A binder for this site has to cover a greasy, partly aromatic helical face while getting along with the charged residues at its ends and a polar loop along its side. The target was the antitoxin component of a toxin-antitoxin system, a ribbon-helix-helix domain protein, and the starting design was a 72-residue minibinder with two helices.

Target sequence: MSRYKVNFFVNSNANFCSTNAEVIDLVDDYGYTEKEAEAIINDEEKLKKEFDDWLWDTIETGFQVIETEDEVED

Starting design: SSNLSEEEREILEELIFLITFFMQSARERIEYLRERNAQEPSEEDEAEIREYMRRLARASEMLMQTMEALFN

Backbone model:
Amino acid sequence: MSRYKVNFFVNSNANFCSTNAEVIDLVDDYGYTEKEAEAIINDEEKLKKEFDDWLWDTIETGFQVIETEDEVED
Amino acid sequence: SSNLSEEEREILEELIFLITFFMQSARERIEYLRERNAQEPSEEDEAEIREYMRRLARASEMLMQTMEALFN
């Protein structure tokens, strides 16, 4: 059941960017307790922090792939 | 270098967008935390400010490298 699901997304209106989106269950996917997940969902600042951390993880992963490709040249 | 495939170019452009979006959001969070910390000092808030400052510095490096790869 989707009791603590949030949809994190970044939409670009530019033609060259795709939507980056993930549905996260704060309890099942992130391991929060139900009390913690309830507090996060009901507090915009806490939810914004979770979004910022999600976005940071997404960015860092993408950057590492680029560096690896530079090392593996012809 | 302009030897990028179309797919590689699109990946780099998407990454630039995500990095700049994150940098703006992180600056807003730092401002919020600084204001809160000034009213009620907290070691947790100070630590989070330091972490986001570190992320901003790293994001700036990633942005510069990504733009260099895309345009040079």
């Amino acid at each position: 059941m989707s009791r603590y699901k949030v949809n994190f997304f970044v939409n670009s209106n530019a033609n060259f960017c795709s939507t980056n989106a993930e549905v996260i269950d704060l309890v099942d996917d992130y391991g929060y307790t139900e009390k913690e997940a309830e507090a996060i969902i009901n507090d915009e600042e806490k939810l914004k922090k979770e979004f910022d951390d999600w976005l940071w993880d997404t960015i860092e992963t993408g950057f590492q792939v680029i560096e690896t490709e530079d090392e593996v040249e012809d | 270098s302009s030897n990028l495939s179309e797919e590689e170019r699109e990946i780099l452009e998407e990454l630039i967008f995500l990095i700049t979006f994150f940098m703006q959001s992180a600056r807003e969070r730092i401002e919020y935390l600084r204001e809160r910390n000034a009213q009620e000092p907290s070691e947790e808030d100070e630590a989070e400010i330091r972490e986001y400052m570190r992320r901003l510095a790293r994001a700036s490096e990633m942005l510069m490298q990504t733009m260099e790869a895309l345009f040079n």

Every structure and every effect on binding here came from computation, not measurement. Each trial made swaps in the best binder so far, called the working design.

Trial 1 made the swaps E13D/S25A/R55Q/M62R. Binder E13 had no stable contact, S25 hydrogen-bonded to target K48 and D52, R55 paired with target D53 and lay against W56, and M62 rested on target W56, I59 and F63. Together they were a predicted setback for binding. No reliable pose emerged. Forcing a charge into the greasy patch at position 62 may have hurt, but no swap was tested alone.

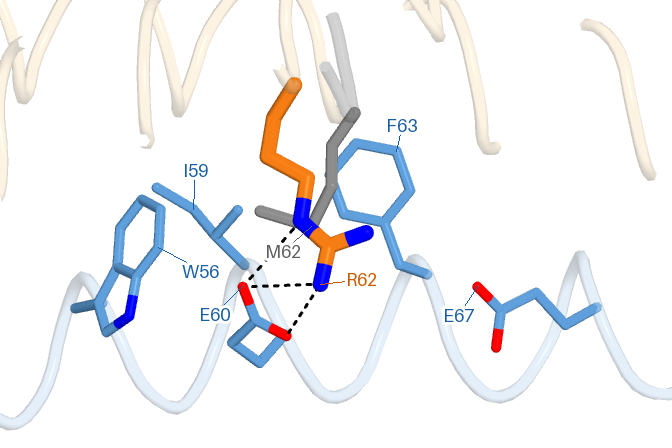
M62R near target W56, I59 and F63, with the old side chain gray, the new one orange and target residues blue. Dashes in these pictures mark polar contacts in a single prediction; a bond that most other predictions lack is treated as absent in the text.

Trial 2, E28D, shortened a glutamate that only grazed target K48. Relative to the working design, it gave an equivalent predicted binder and was not kept. The aspartate made no lasting contact, suggesting that the original touch mattered little.

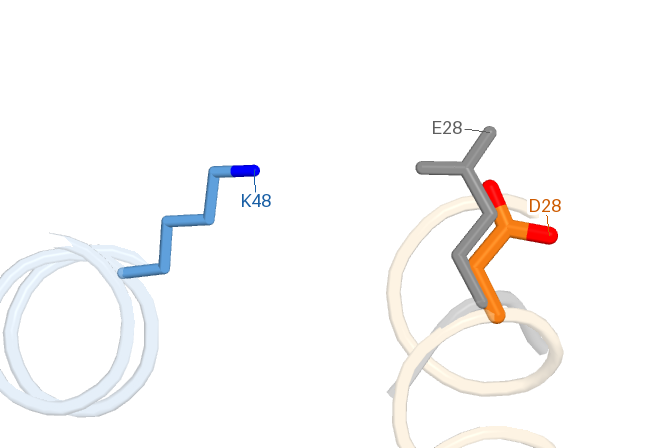
E28D beside target K48.

Trial 3 combined E14R/L15N/Y52L/R55Q. Binder E14 hydrogen-bonded to target S18, and L15 sat on target I59, G62 and F63. Binder Y52 lay on target D52 and hydrogen-bonded to D53, while R55 engaged target D53 and W56. This binder was a much weaker predicted hit, with no dependable pose. A polar asparagine probably suited the hydrophobic surface under position 15 poorly, though several polar contacts were disturbed too.

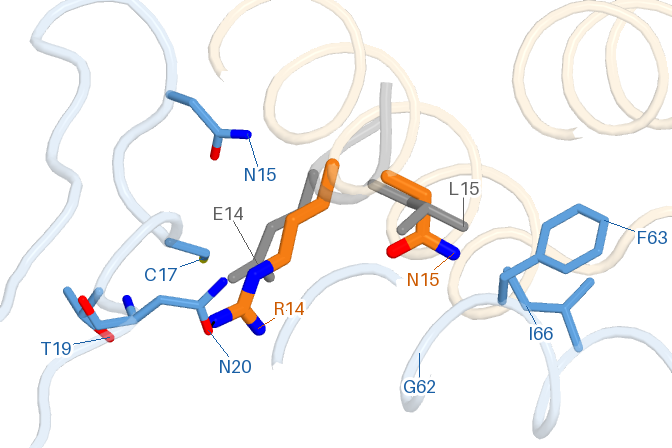
L15N and E14R, with target N15, N20, G62, F63 and I66.

Trial 4, L12F, enlarged a leucine resting on target I66. The swap was computed to be neutral for binding and was set aside. Phenylalanine met the same isoleucine, so the extra bulk apparently found nothing more to grip.

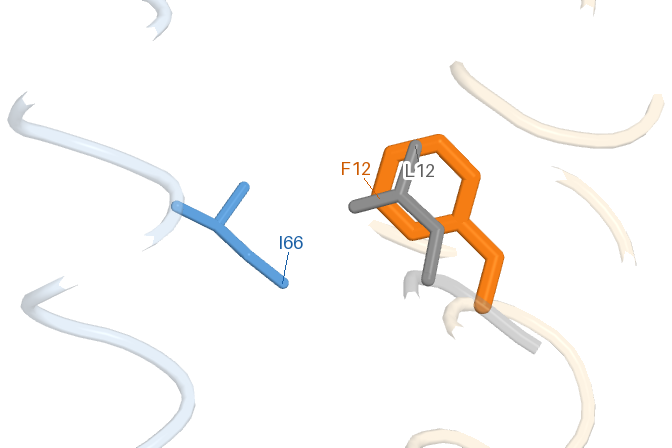
L12F next to target I66.

Trial 5 introduced E13K/E14D/F17L/F22R. Binder E13 had no regular partner and E14 bonded to target S18, while F17 covered target V10, N11 and S12, and F22 nestled against target L55, W56 and I59. The swaps made a far poorer predicted binder, which could not be placed with confidence. Arginine at position 22 was a likely culprit, since burying an unpaired charge is costly, but its share could not be separated.

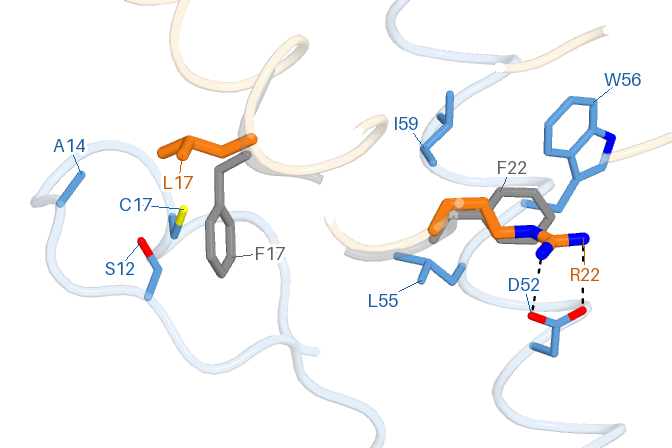
F22R and F17L, with target S12, L55, W56 and I59.

Trial 6, E10Y, replaced a glutamate that had no settled contact with the target. The result was a comparable hit by prediction, and the working design stayed. The tyrosine merely brushed target N15 and T19, probably burying too little surface to matter.

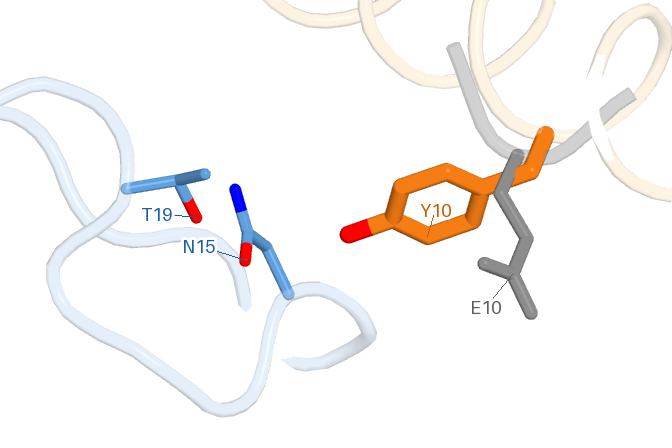
E10Y near target N15 and T19.

Trial 7, E10Q, removed the charge from the same unengaged glutamate. The modelled effect on binding was neutral, and the swap was dropped. Glutamine found no partner either, consistent with position 10 lying outside the main interface.

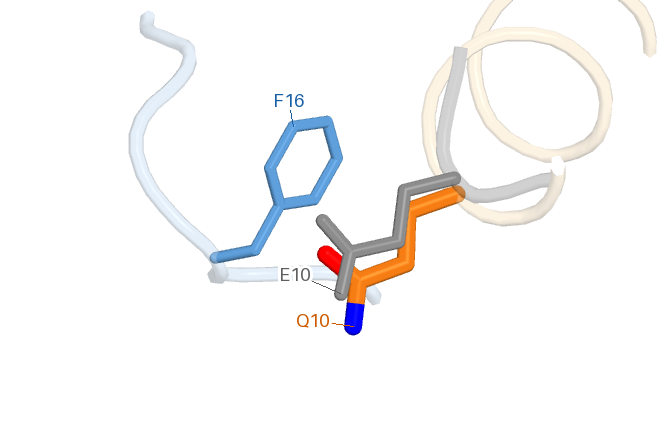
E10Q, with target F16.

Trial 8 made the swaps E13L/F17L/R58I/M62V. Binder E13 was free and F17 lay along target V10, N11 and S12. Binder R58 touched target W56 and F63 and paired with E67, while M62 covered target W56, I59 and F63. The design became a much poorer predicted binder, without a trustworthy pose. All the new residues were hydrophobic, so greasiness alone was evidently not enough. Lost reach, or the weaker helix preference of valine and isoleucine, may have contributed.

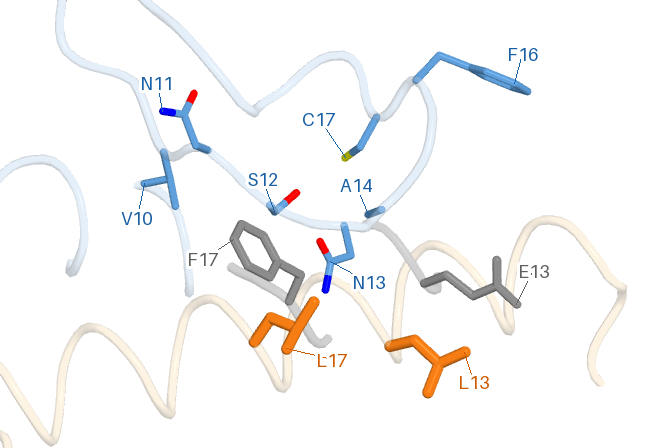
F17L and E13L, with target V10, N11, S12 and F16.

Trial 9, E14N, put a shorter, neutral amide in place of the glutamate bonded to target S18. This binder was a stronger predicted hit and became the working design. Asparagine hydrogen-bonded to target N20 instead. An amide can both donate and accept hydrogen bonds and pays less than a carboxylate to shed water, which may have suited this polar loop.

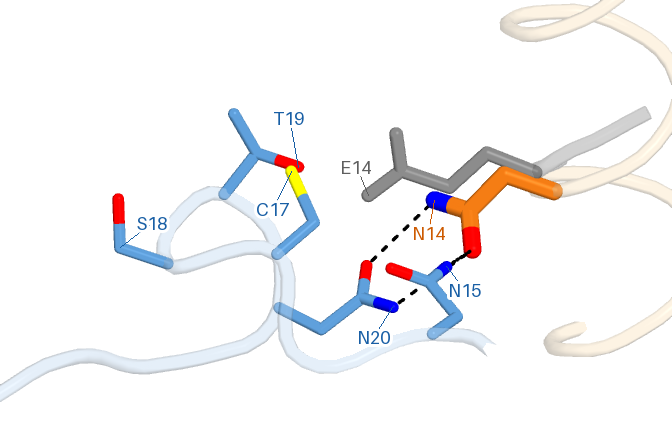
E14N, with target S18, T19 and N20.

Trial 10, R55E, reversed the charge of the arginine that formed a salt bridge with target D53 and leaned on W56. The swap was predicted to be neutral and was not adopted. Glutamate still lay against W56, although it now brought a like charge near D53. The salt bridge therefore seemed dispensable, perhaps because water screened the charges.

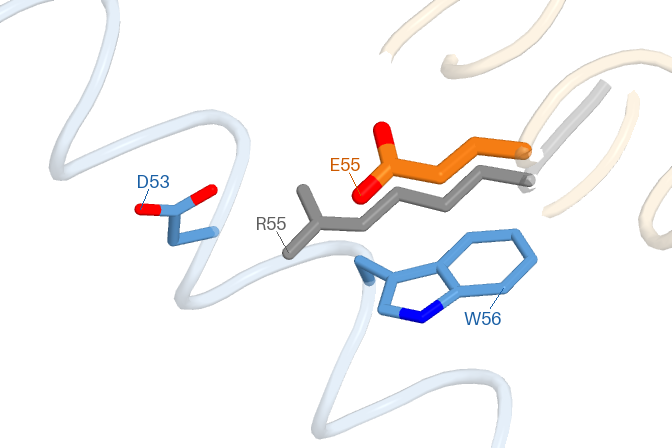
R55E beside target D53 and W56.

Trial 11, R58K, changed an arginine that by then rested on target W56 and F63. It produced an equivalent binder in the model, so arginine stayed. Lysine gave up F63 but kept W56, suggesting that either long side chain could cover the tryptophan adequately.

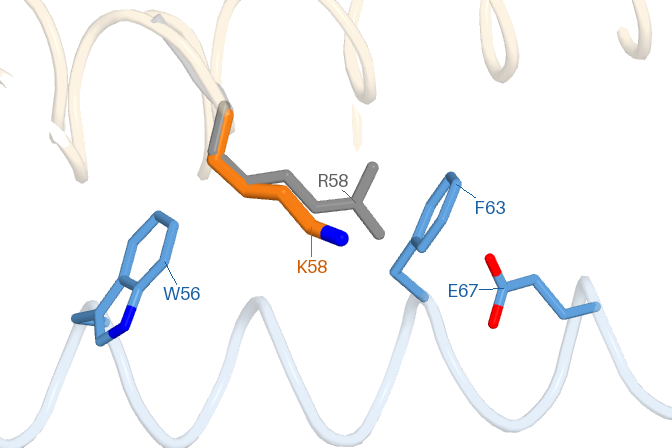
R58K, with target W56, F63 and E67.

Trial 12, L18Y, enlarged a leucine tucked among target V10, N20, L55 and I59. The binder was a far weaker predicted hit. Tyrosine kept the other contacts but no longer touched L55, and the hydrogen bond from binder N14 to target N20 disappeared. The rigid ring probably fitted badly between the target's loop and helix.

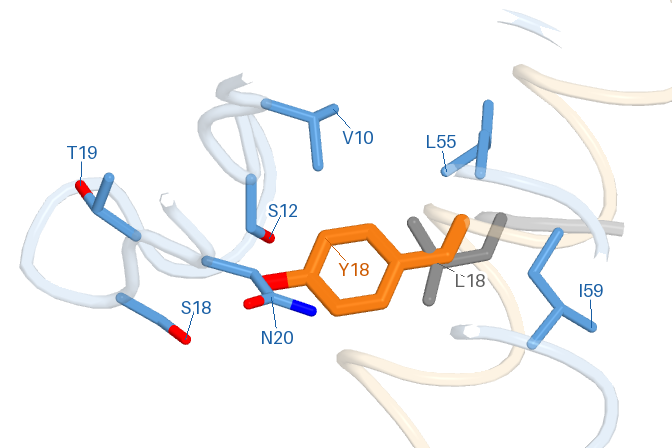
L18Y among target V10, N20, L55 and I59.

Trial 13, Q65M, altered a glutamine lying on target F63. It was a neutral change for predicted binding and was not retained. Methionine lay on the same ring, where its more hydrophobic character apparently added little.

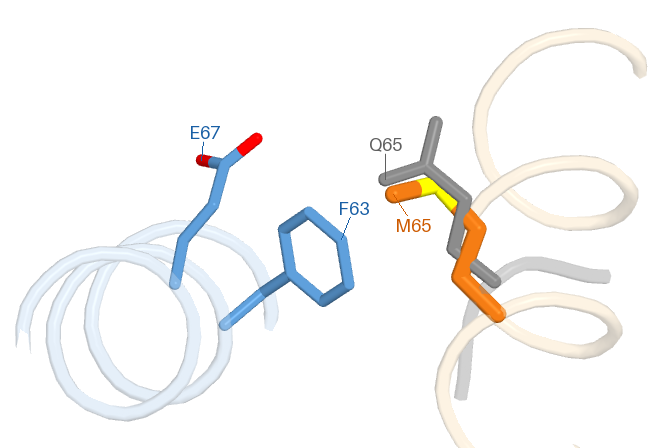
Q65M near target F63 and E67.

Trial 14, A69R, lengthened an alanine that had no consistent target contact. It made a better predicted binder and joined E14N in the working design. Arginine lay against target I66 and formed a salt bridge with D70. Its nonpolar stem and charged tip likely extended the interface where the greasy face gave way to acidic residues.

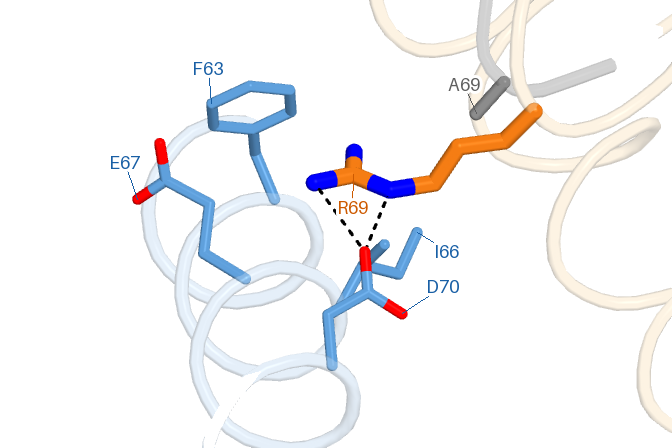
A69R, with target I66, E67 and D70.

Trial 15 combined L15F/F17H/R55M/Q65M. Binder L15 touched target I59, G62 and F63, and F17 covered target V10, N11 and S12. Binder R55 engaged target D53 and W56, and Q65 lay on target F63. The result was a weaker predicted hit. Binder F15 additionally reached target I66, which binder L12 no longer touched, and H17 traded its packing for a hydrogen bond to the backbone of target N11. Both methionines kept their aromatic partners, though the D53 salt bridge was gone. Since Q65M and the loss of that bridge had each been tolerated, suspicion fell on positions 15 and 17.

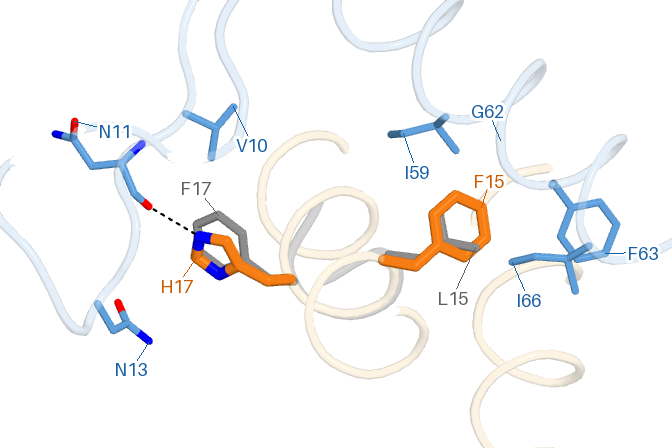
L15F and F17H, with target V10, N11, I59, F63 and I66.

Trial 16 tried L18Y on the updated working design, where the leucine still touched target V10, N20, L55 and I59. The swap was a large predicted setback. As before, the L55 contact and the bond from binder N14 to target N20 were lost, and binder F21 also came away from target V10. This strengthened the inference that the space was too tight for tyrosine.

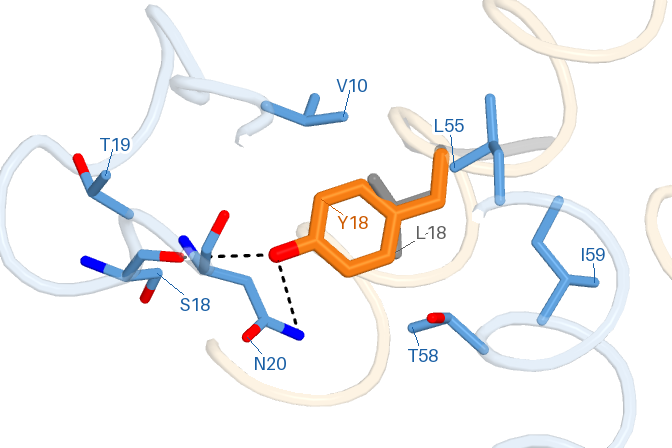
L18Y, with target V10, N20, L55, T58 and I59.

Trial 17, F21V, shrank a phenylalanine that met target V10, F51 and L55. The design was an equivalent predicted binder, and the swap was left out. Valine no longer reached F51 but held V10 and L55, which may have been the contacts that counted.

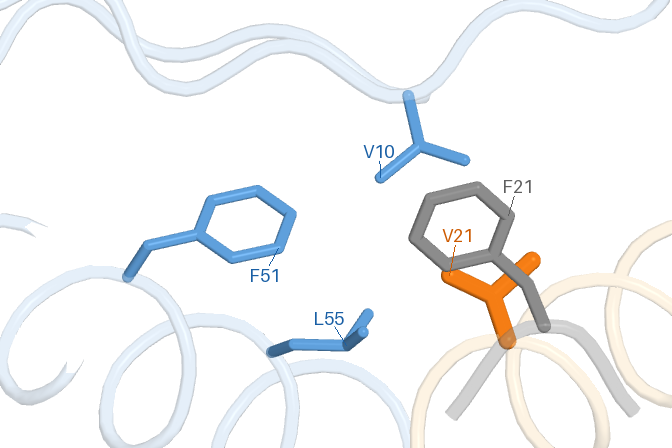
F21V, with target V10, F51 and L55.

Trial 18 introduced S2P/R54Q/Q65M/M67E. Binder Q65 rested on target F63, while S2, R54 and M67 had no persistent target contacts. This binder was a stronger predicted hit, and all the swaps were kept. M65 stayed on F63 and the other new residues remained unengaged. Elsewhere, binder E51 gained a salt bridge with target K49, while nearing the like-charged D53, and binder Y52 settled against that lysine. Q65M alone had been neutral earlier, and the contacts did not clearly explain the gain.

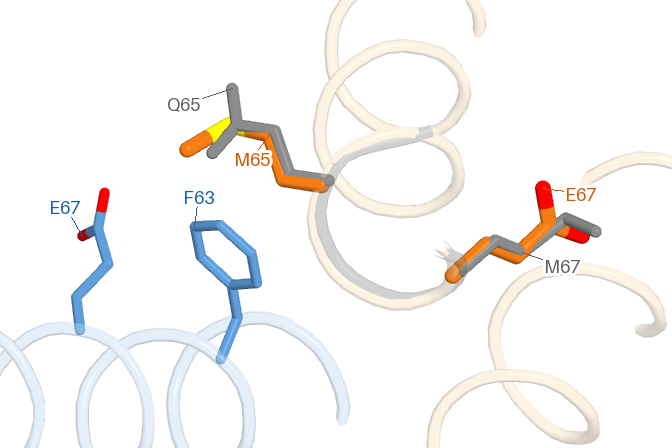
Q65M and M67E, with target F63 and E67.

The best design overall carried S2P/E14N/R54Q/Q65M/M67E/A69R. It had a confidently modelled interface and was predicted to bind far better than the start.

Final design: SPNLSEEEREILENLIFLITFFMQSARERIEYLRERNAQEPSEEDEAEIREYMQRLARASEMLMMTEERLFN

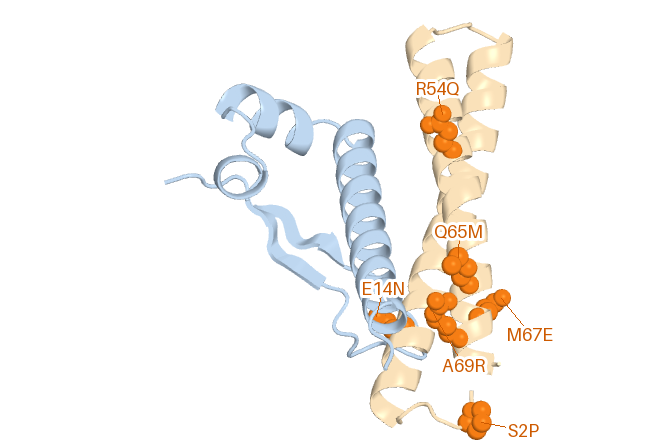
The final complex, with the target pale blue, the binder pale orange and side chains that differ from the start as orange spheres.

The predictions favored a hydrophobic core of binder L15, L18, I19, F22 and M62 over target L55, W56, I59 and F63, with binder F17 against the target's V10 to S12 loop. Leucine was strongly preferred to tyrosine at position 18. Combinations that altered positions 15, 17, 22 or 62 all fared worse, so charges, polar groups and size changes there are best approached with caution, although no single swap was proven responsible. Binder positions 12 and 21 accepted other hydrophobic residues, and 55, 58 and 65 accepted other long side chains against the target's aromatic rings.

At the rim, the predictions favored a short neutral amide at binder position 14, bonding to target N20, and a long positive side chain at 69, reaching target D70. Binder R29 and R36 paired with target E45 in the final model but were never varied, while swaps at the barely engaged positions 10 and 28 offered no predicted gain.